# Substitutions in a nanobody against an Arthrobacter DUF6221 family protein

The target is a DUF6221 family protein from Arthrobacter: MADIIEFLEARLSEDEAESLDSLEREPCPESWANIIATRILLECAVKRKIIAHFNRIDWDYEPAGDQDYMEKFLFIIAEPYMDHPDYQPDWRQ

The starting nanobody, numbered sequentially along its chain, is: QLQLVESGGGLVQAGGSMRLSCAASRNDDNMEMGWHRQAPGKQRELVAKILLERIVYADSVKGRFTISRDNTKNTVYLQMNSLKVEDTAVYYCAAFFVREGEAYWGQGTQVTVSS

Here is the predicted structure of the unmutated complex.
Amino acid sequence: MADIIEFLEARLSEDEAESLDSLEREPCPESWANIIATRILLECAVKRKIIAHFNRIDWDYEPAGDQDYMEKFLFIIAEPYMDHPDYQPDWRQ
Amino acid sequence: QLQLVESGGGLVQAGGSMRLSCAASRNDDNMEMGWHRQAPGKQRELVAKILLERIVYADSVKGRFTISRDNTKNTVYLQMNSLKVEDTAVYYCAAFFVREGEAYWGQGTQVTVSS
């Protein structure tokens, strides 16, 4: 069974690789290709900060309900990837 | 409005090094910044760009040029090593805010590499 964090990290790496390739091929900053790649990279950085925050929480000191709440946030940021074959149906909110 | 001011250009012998600076009139961590160049009779081309921690280089400069950014000074740098005569061009600083959809350009600084 795939871990939600492993799933997200794989999908973010794929999005980042496509976006970096697009930036490399597109010299004009105002082109649609550069705009789309730039937006995706900025959004991936935010999603990675959320994952990093979740991974740094010391769950020994937090109520169990807080852990469930934060995990549901990860399920929410996985929604753009629902069509991926590794997506697990029980992550759906 | 954003103002971009390039500096550091000039004449250098092949094999030498040079550092360009571009000072921006305001700072935004999400601003894409980079360097482009235009040699005589050629189209303007990308040299390097930086967005957050992600860096892109043109193939012709990989391993020789390094872009870096100092947000405390609102400044981006281009360190150019192992310079070649074909690096001779006017170098332009560029900045792009994705929210605005427009690029800002400096006036350019001449880099001349003599053999």
């Amino acid at each position: 069974m795939a871990d939600i964090i492993e799933f997200l990290e794989a999908r973010l790496s794929e999005d980042e690789a496509e976006s970096l390739d697009s930036l490399e091929r597109e010299p004009c900053p105002e082109s649609w290709a550069n705009i789309i790649a730039t937006r995706i990279l900025l959004e991936c950085a935010v999603k990675r900060k959320i994952i990093a925050h979740f991974n740094r929480i010391d769950w020994d000191y937090e109520p169990a309900g807080d852990q469930d709440y934060m995990e549901k946030f990860l399920f929410i940021i996985a929604e753009p990837y629902m069509d991926h074959p590794d997506y697990q149906p029980d992550w759906r909110q | 409005q954003l103002q971009l001011v390039e500096s550091g250009g000039g004449l250098v012998q092949a094999g030498g090094s040079m550092r360009l600076s571009c000072a921006a009139s305001r700072n935004d961590d999400n601003m894409e910044m980079g360097w482009h160049r235009q040699a005589p009779g050629k189209q303007r081309e990308l040299v390097a760009k930086i967005l957050l921690e992600r860096i892109v280089y043109a193939d012709s400069v990989k391993g020789r040029f390094t872009i870096s950014r100092d947000n405390t000074k609102n400044t981006v740098y281009l360190q150019m090593n192992s310079l070649k005569v074909e690096d001779t061009a006017v170098y332009y600083c560029a900045a792009f805010f994705v929210r605005e959809g427009e690029a800002y350009w400096g006036q350019g600084t001449q880099v001349t590499v003599s053999s």

Every structure and binding effect described here is a computational prediction, not a measurement.

## Glutamate 32 to glutamine, arginine 54 to isoleucine, alanine 103 to valine

Compared with the starting nanobody, these three substitutions produce looser predicted binding. They remove a charge each from CDR1 and CDR2 and enlarge a CDR3 side chain. Neither molecule is placed reliably on the target, so contacts cannot explain the difference. The starting sequence remains the working design.

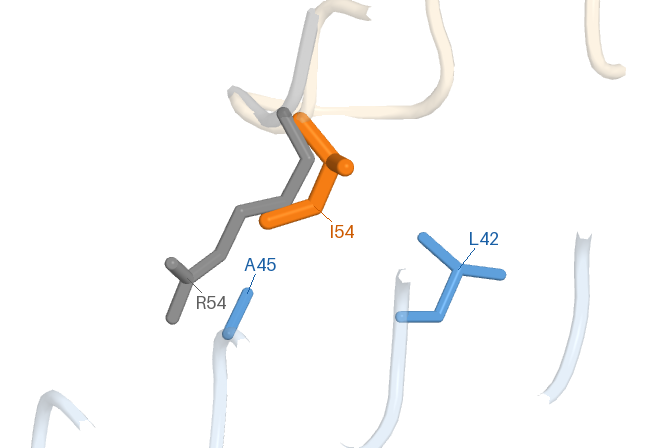
Arginine 54 to isoleucine near target Leu42 and Ala45, with the old binder laid onto the new pose, the old side chain gray, the new one orange and target residues blue. Here and below, any dashes link polar atoms that lie close in one sampled model; the text follows the consensus of the predictions, so the two can differ.

## Valine 98 to alanine, arginine 99 to tyrosine, glycine 101 to proline

Were the binder to take on these CDR3 substitutions, the expected result would be improved binding. A defined pose emerges: binder Ala98 rests on target Thr38 and makes a backbone hydrogen bond to target Arg39. Binder Tyr99 lies against that arginine, while Pro101 grazes target Glu30.

Removing a positive charge near target Arg39 may help, as may stiffening the loop with proline, but their effects cannot be separated here. All three substitutions are kept.

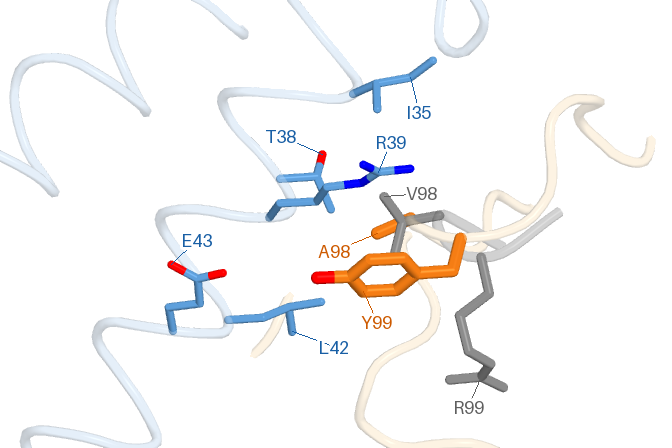
Valine 98 to alanine and arginine 99 to tyrosine, with target Thr38, Arg39 and Glu43.

## Lysine 49 to serine, tyrosine 99 to aspartate, glutamate 102 to asparagine

Predicted affinity for this mutant is severely compromised. In the working design, Lys49 of CDR2 hydrogen-bonds to target Asn34, Tyr99 leans on target Arg39, and Glu102 brushes target Glu30. The shorter replacements may fall short of these partners, but the mutant has no dependable pose to inspect and is dropped.

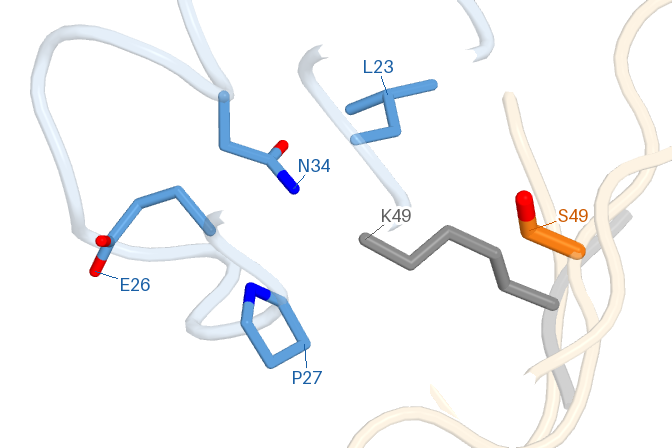
Lysine 49 to serine, with target Leu23, Glu26, Pro27 and Asn34.

## Aspartate 28 to isoleucine, glutamate 32 to glutamine, alanine 103 to valine

Where these substitutions are made, computed affinity climbs. Binder Glu32 hydrogen-bonds only to target Thr38, whereas glutamine, whose amide both donates and accepts, also engages target Asn34. Binder Val103 stays against target Pro29 and Glu30 but loses a backbone hydrogen bond to the latter. Ile28, in CDR1, makes no lasting contact.

Elsewhere, two close approaches between like charges disappear. All three substitutions enter the working design. Two also appear in the first mutant, so their value may depend on the accompanying sequence.

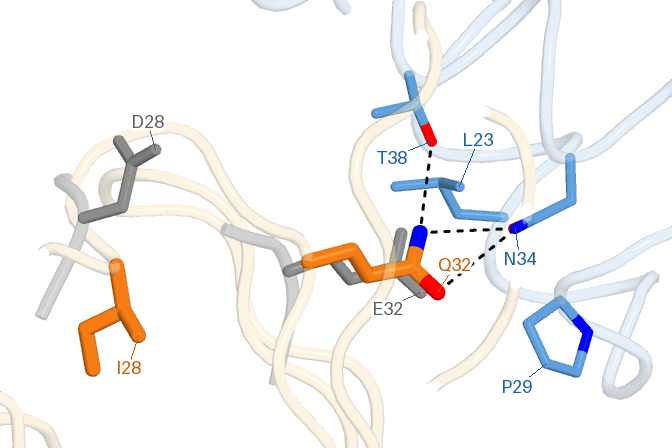
Glutamate 32 to glutamine and aspartate 28 to isoleucine, with target Asn34 and Thr38.

## Glutamine 32 to tyrosine

Relative to the working design, glutamine 32 to tyrosine produces much looser modelled binding. Glutamine hydrogen-bonds to both Asn34 and Thr38 on a target helix, an arrangement that a bulky ring probably cannot reproduce. The pose becomes uncertain, and glutamine stays.

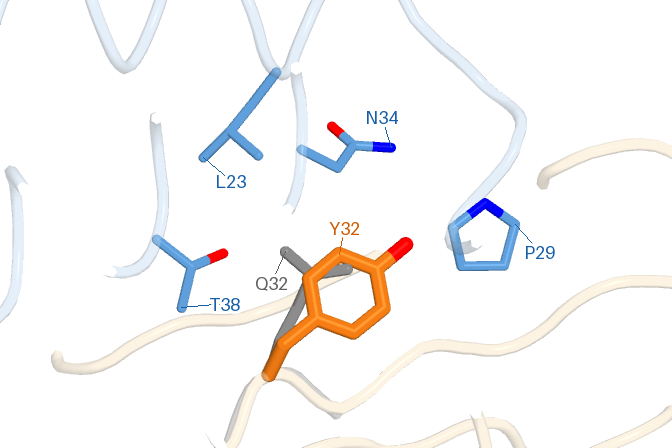
Glutamine 32 to tyrosine, with target Leu23, Pro29, Asn34 and Thr38.

## Valine 103 to tyrosine

Changing valine 103 to tyrosine would bring a predicted loss of binding. Tyrosine retains valine's packing against target Pro29 and Glu30 and adds hydrogen bonds to the target's Pro29 backbone and Asn34. However, binder Ala98 loses its packing against target Arg39, suggesting that the ring shifts CDR3. Extra hydrogen bonds need not make a better interface, and valine is retained.

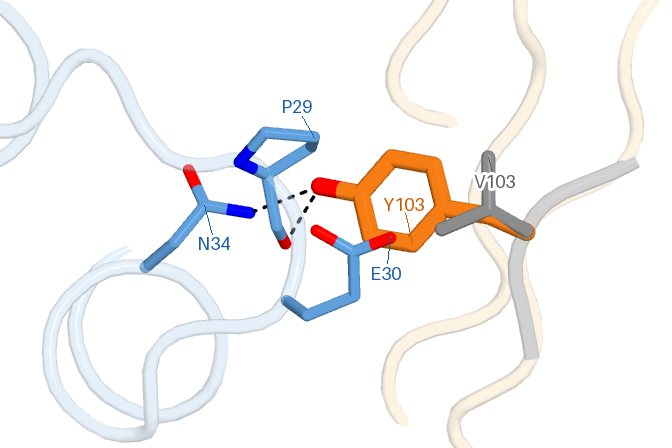
Valine 103 to tyrosine, with target Pro29, Glu30 and Asn34.

## Leucine 51 to tyrosine, phenylalanine 96 to proline, tyrosine 99 to tryptophan

Expected affinity for this combination is greatly reduced. It alters three contact sites at once: binder Leu51 against target Thr38, Leu41 and Leu42; binder Phe96 against target Ile35 and Thr38; and binder Tyr99 against target Arg39 and Glu43. Larger rings may crowd the helix, or proline may distort the binder's backbone. The mutant lacks a reliable pose and is set aside.

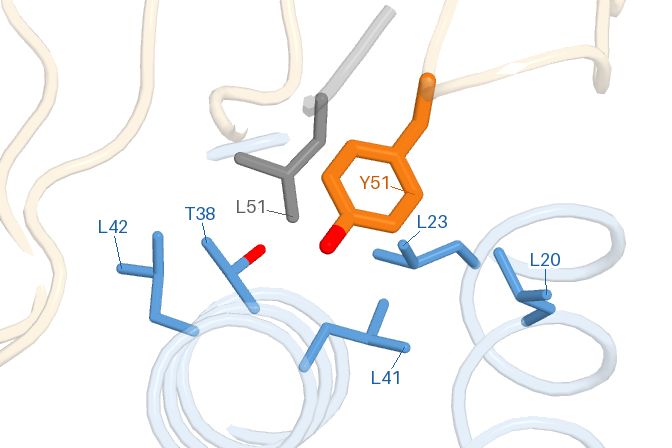
Leucine 51 to tyrosine, with target Thr38, Leu41 and Leu42.

## Lysine 49 to asparagine

With lysine 49 changed to asparagine, predicted affinity falls sharply. Lysine lies along target Leu23 and hydrogen-bonds to the target's Asn34 and the backbone of its Leu23 and Glu26. Asparagine is probably too short to span these partners, and no convincing pose remains. Lysine is kept.

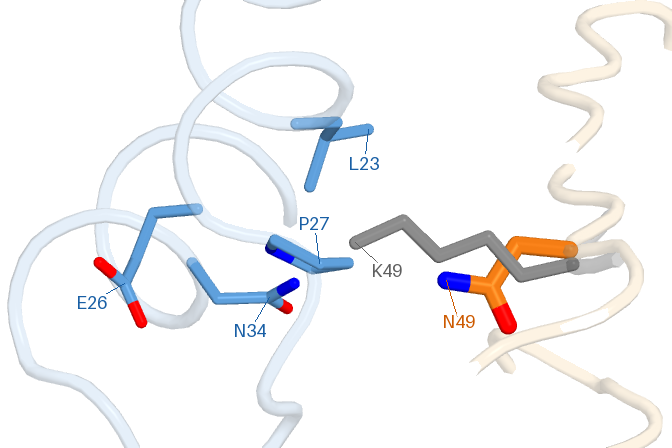
Lysine 49 to asparagine, with target Leu23, Glu26 and Asn34.

## Lysine 49 to tryptophan

Lysine 49 to tryptophan, compared with the working design, produces far looser computed binding. The pose is again unresolved. Since neither a small amide nor a large ring replaces lysine, the site seems to need a slender chain whose charged tip donates several hydrogen bonds. The working design is unchanged.

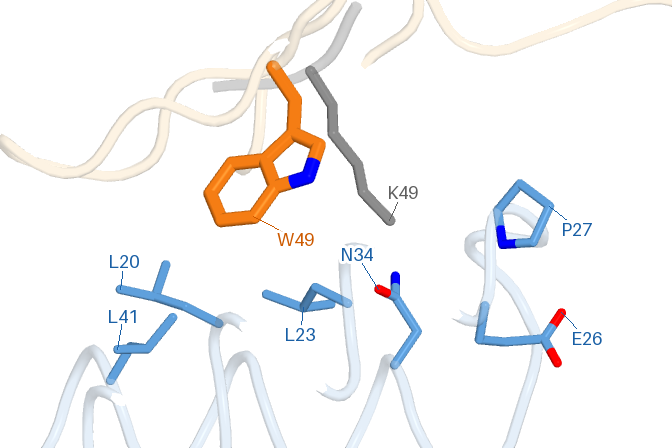
Lysine 49 to tryptophan, with target Leu23, Glu26 and Asn34.

## Phenylalanine 96 to leucine

Were the binder to exchange phenylalanine 96 for leucine, the predicted result would be a large improvement in binding. Both side chains sit against target Ile35 and Thr38, but new packing appears elsewhere: binder His36 meets target Pro29, binder Arg54 meets target Leu41, and binder Pro101 meets target Trp32.

The smaller hydrophobic residue plausibly lets the surfaces settle together, although binder Ala98 gives up its packing against target Arg39. Leucine joins the working design.

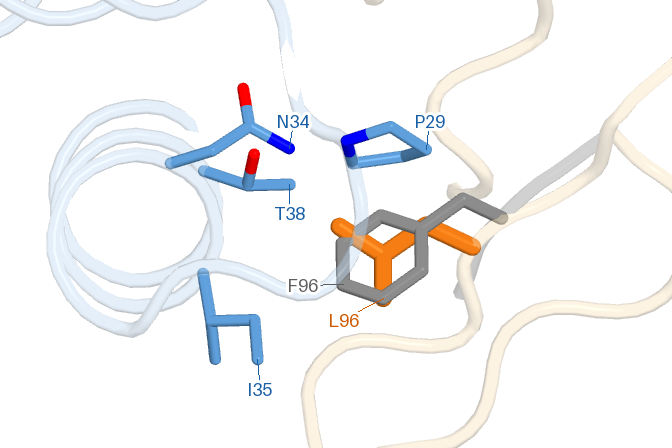
Phenylalanine 96 to leucine, with target Pro29, Asn34, Ile35 and Thr38.

## Arginine 54 to isoleucine

Modelled affinity for arginine 54 to isoleucine is essentially unaltered. Arginine forms a salt bridge with target Glu16 and lies across target Leu20 and Leu41, while isoleucine keeps only the Leu41 contact. The salt bridge therefore appears dispensable. The working design retains arginine.

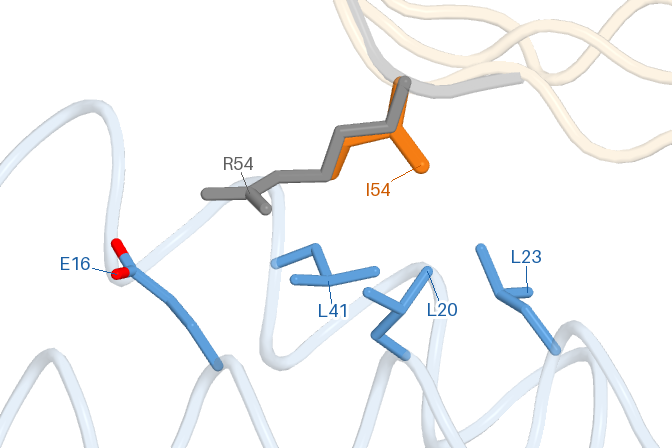
Arginine 54 to isoleucine, with target Glu16, Leu20 and Leu41.

## Valine 56 to leucine, proline 101 to histidine, valine 103 to histidine

Where these substitutions are combined, expected affinity drops steeply. Leu56, in CDR2, preserves contact with target Leu23 and Glu24. Binder His101 stays against target Trp32 and Ile35 and adds a hydrogen bond to target Arg39. Binder His103 keeps target Glu30 but loses target Pro29.

Packing also rearranges elsewhere, with binder His36 leaving that same proline. Poorer fit against the target loop or lost CDR3 rigidity could contribute, but no single substitution can be blamed. None is kept.

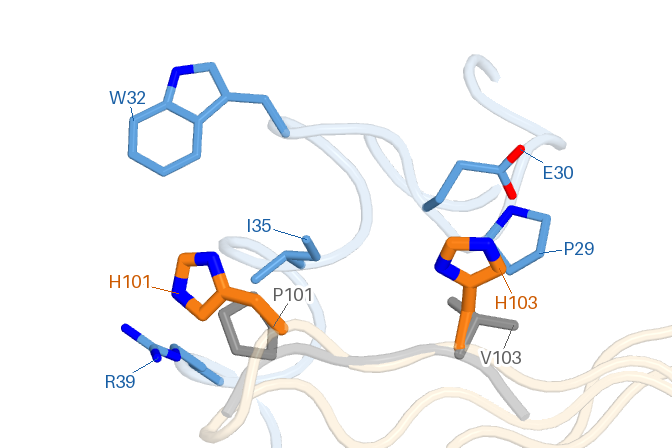
Proline 101 to histidine and valine 103 to histidine, with target Pro29, Glu30, Trp32 and Arg39.

## Methionine 31 to tyrosine, methionine 33 to isoleucine, tyrosine 99 to alanine

Against the working design, this mutant shows looser predicted binding. CDR1 positions 31 and 33 have no persistent target contact before or after. Binder Tyr99 packs against target Arg39 and hydrogen-bonds to target Glu43, whereas alanine scarcely reaches the arginine. The mutant is discarded.

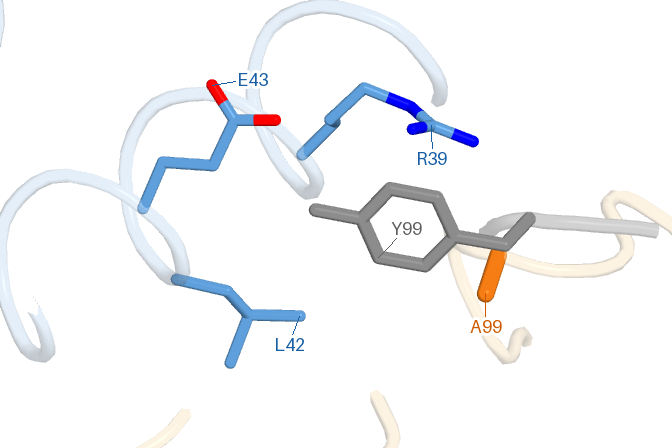
Tyrosine 99 to alanine in the triple mutant, with target Arg39, Leu42 and Glu43.

## Tyrosine 99 to alanine

On its own, tyrosine 99 to alanine would cause a computed loss of binding. The hydrogen bond to target Glu43 and most contact with target Arg39 vanish, and neighboring binder Ala98 and Pro101 also lose some packing. This substitution could thus account for the preceding result, though it does not show that the methionine changes are harmless. Tyrosine stays.

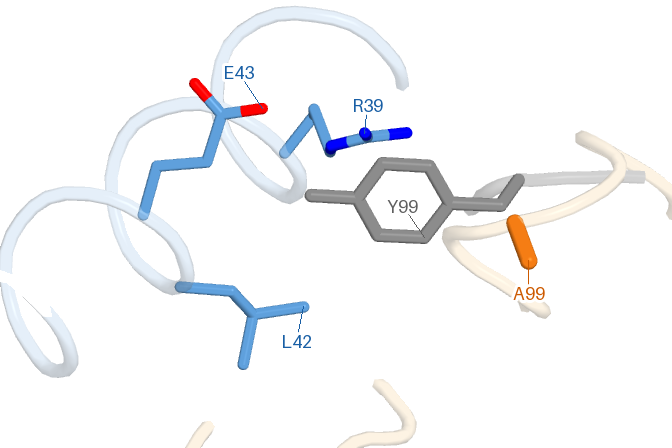
Tyrosine 99 to alanine alone, with target Arg39, Leu42 and Glu43.

## Glutamate 100 to leucine

Predicted affinity for glutamate 100 to leucine is about the same. This CDR3 glutamate has no stable partner, and leucine only skims target Arg39, so the side chain probably contributes little. The substitution is not adopted.

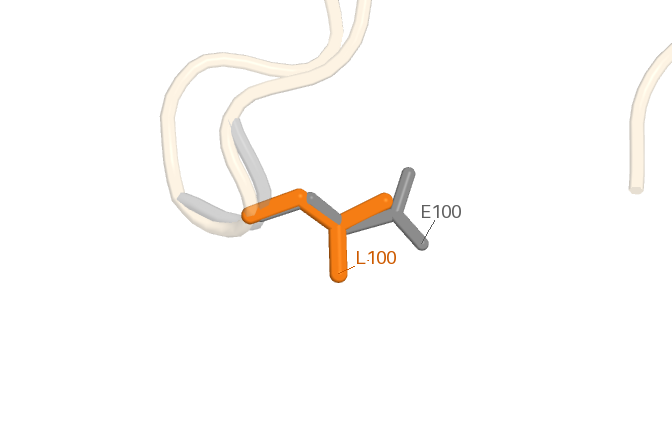
Glutamate 100 to leucine, with no target residue close enough to draw.

## Arginine 54 to isoleucine, isoleucine 55 to threonine, phenylalanine 97 to aspartate

Where these three substitutions are made, modelled affinity rises. Binder Ile54 gives up the salt bridge to target Glu16 but keeps hydrophobic contact with target Leu20 and Leu41. Binder positions 55 and 97 become more polar, with no sustained target contact before or after. Because isoleucine 54 alone makes little difference, one or both companions probably help indirectly, though the contacts do not show how. All three are kept.

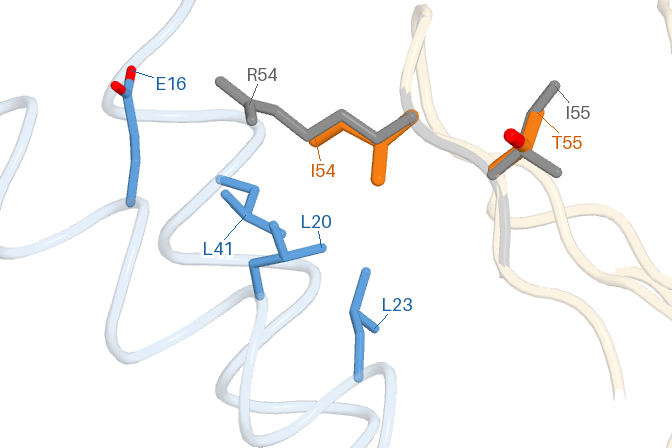
Arginine 54 to isoleucine and isoleucine 55 to threonine, with target Glu16, Leu20 and Leu41.

## The resulting design and what the target favors

This last mutant is the best design overall, with a confidently modelled interface and far better predicted binding than the start. It carries the new residues Ile28, Gln32, Ile54, Thr55, Leu96, Asp97, Ala98, Tyr99, Pro101 and Val103.

Its sequence is: QLQLVESGGGLVQAGGSMRLSCAASRNIDNMQMGWHRQAPGKQRELVAKILLEITVYADSVKGRFTISRDNTKNTVYLQMNSLKVEDTAVYYCAALDAYEPEVYWGQGTQVTVSS

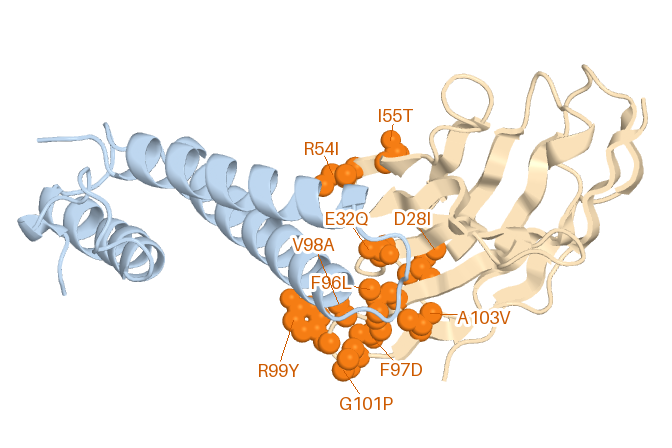
The final complex, with the target pale blue, the binder pale orange and side chains that differ from the start as orange spheres.

The predictions favor a binder that covers the target helix from Asn34 to Glu43 with compact nonpolar side chains and a few well-placed polar groups. Binder Leu51, Leu96, Ala98 and Pro101 supply packing. The polar anchors are a long, charged donor at binder position 49 for target Asn34 and nearby backbone, an amide at 32 for target Asn34 and Thr38, and a tyrosine at 99 for target Arg39 and Glu43.

Alongside these, binder Val103 and framework His36, Leu46 and Trp105 cover the target loop from Pro27 to Glu30. Binder position 54 accepts arginine or isoleucine, and position 100 glutamate or leucine.

The predictions disfavor replacing binder Lys49, trimming Tyr99, or placing aromatic rings at 32, 96 or 103. On this surface, overall fit appears to matter more than added bulk or an extra hydrogen bond.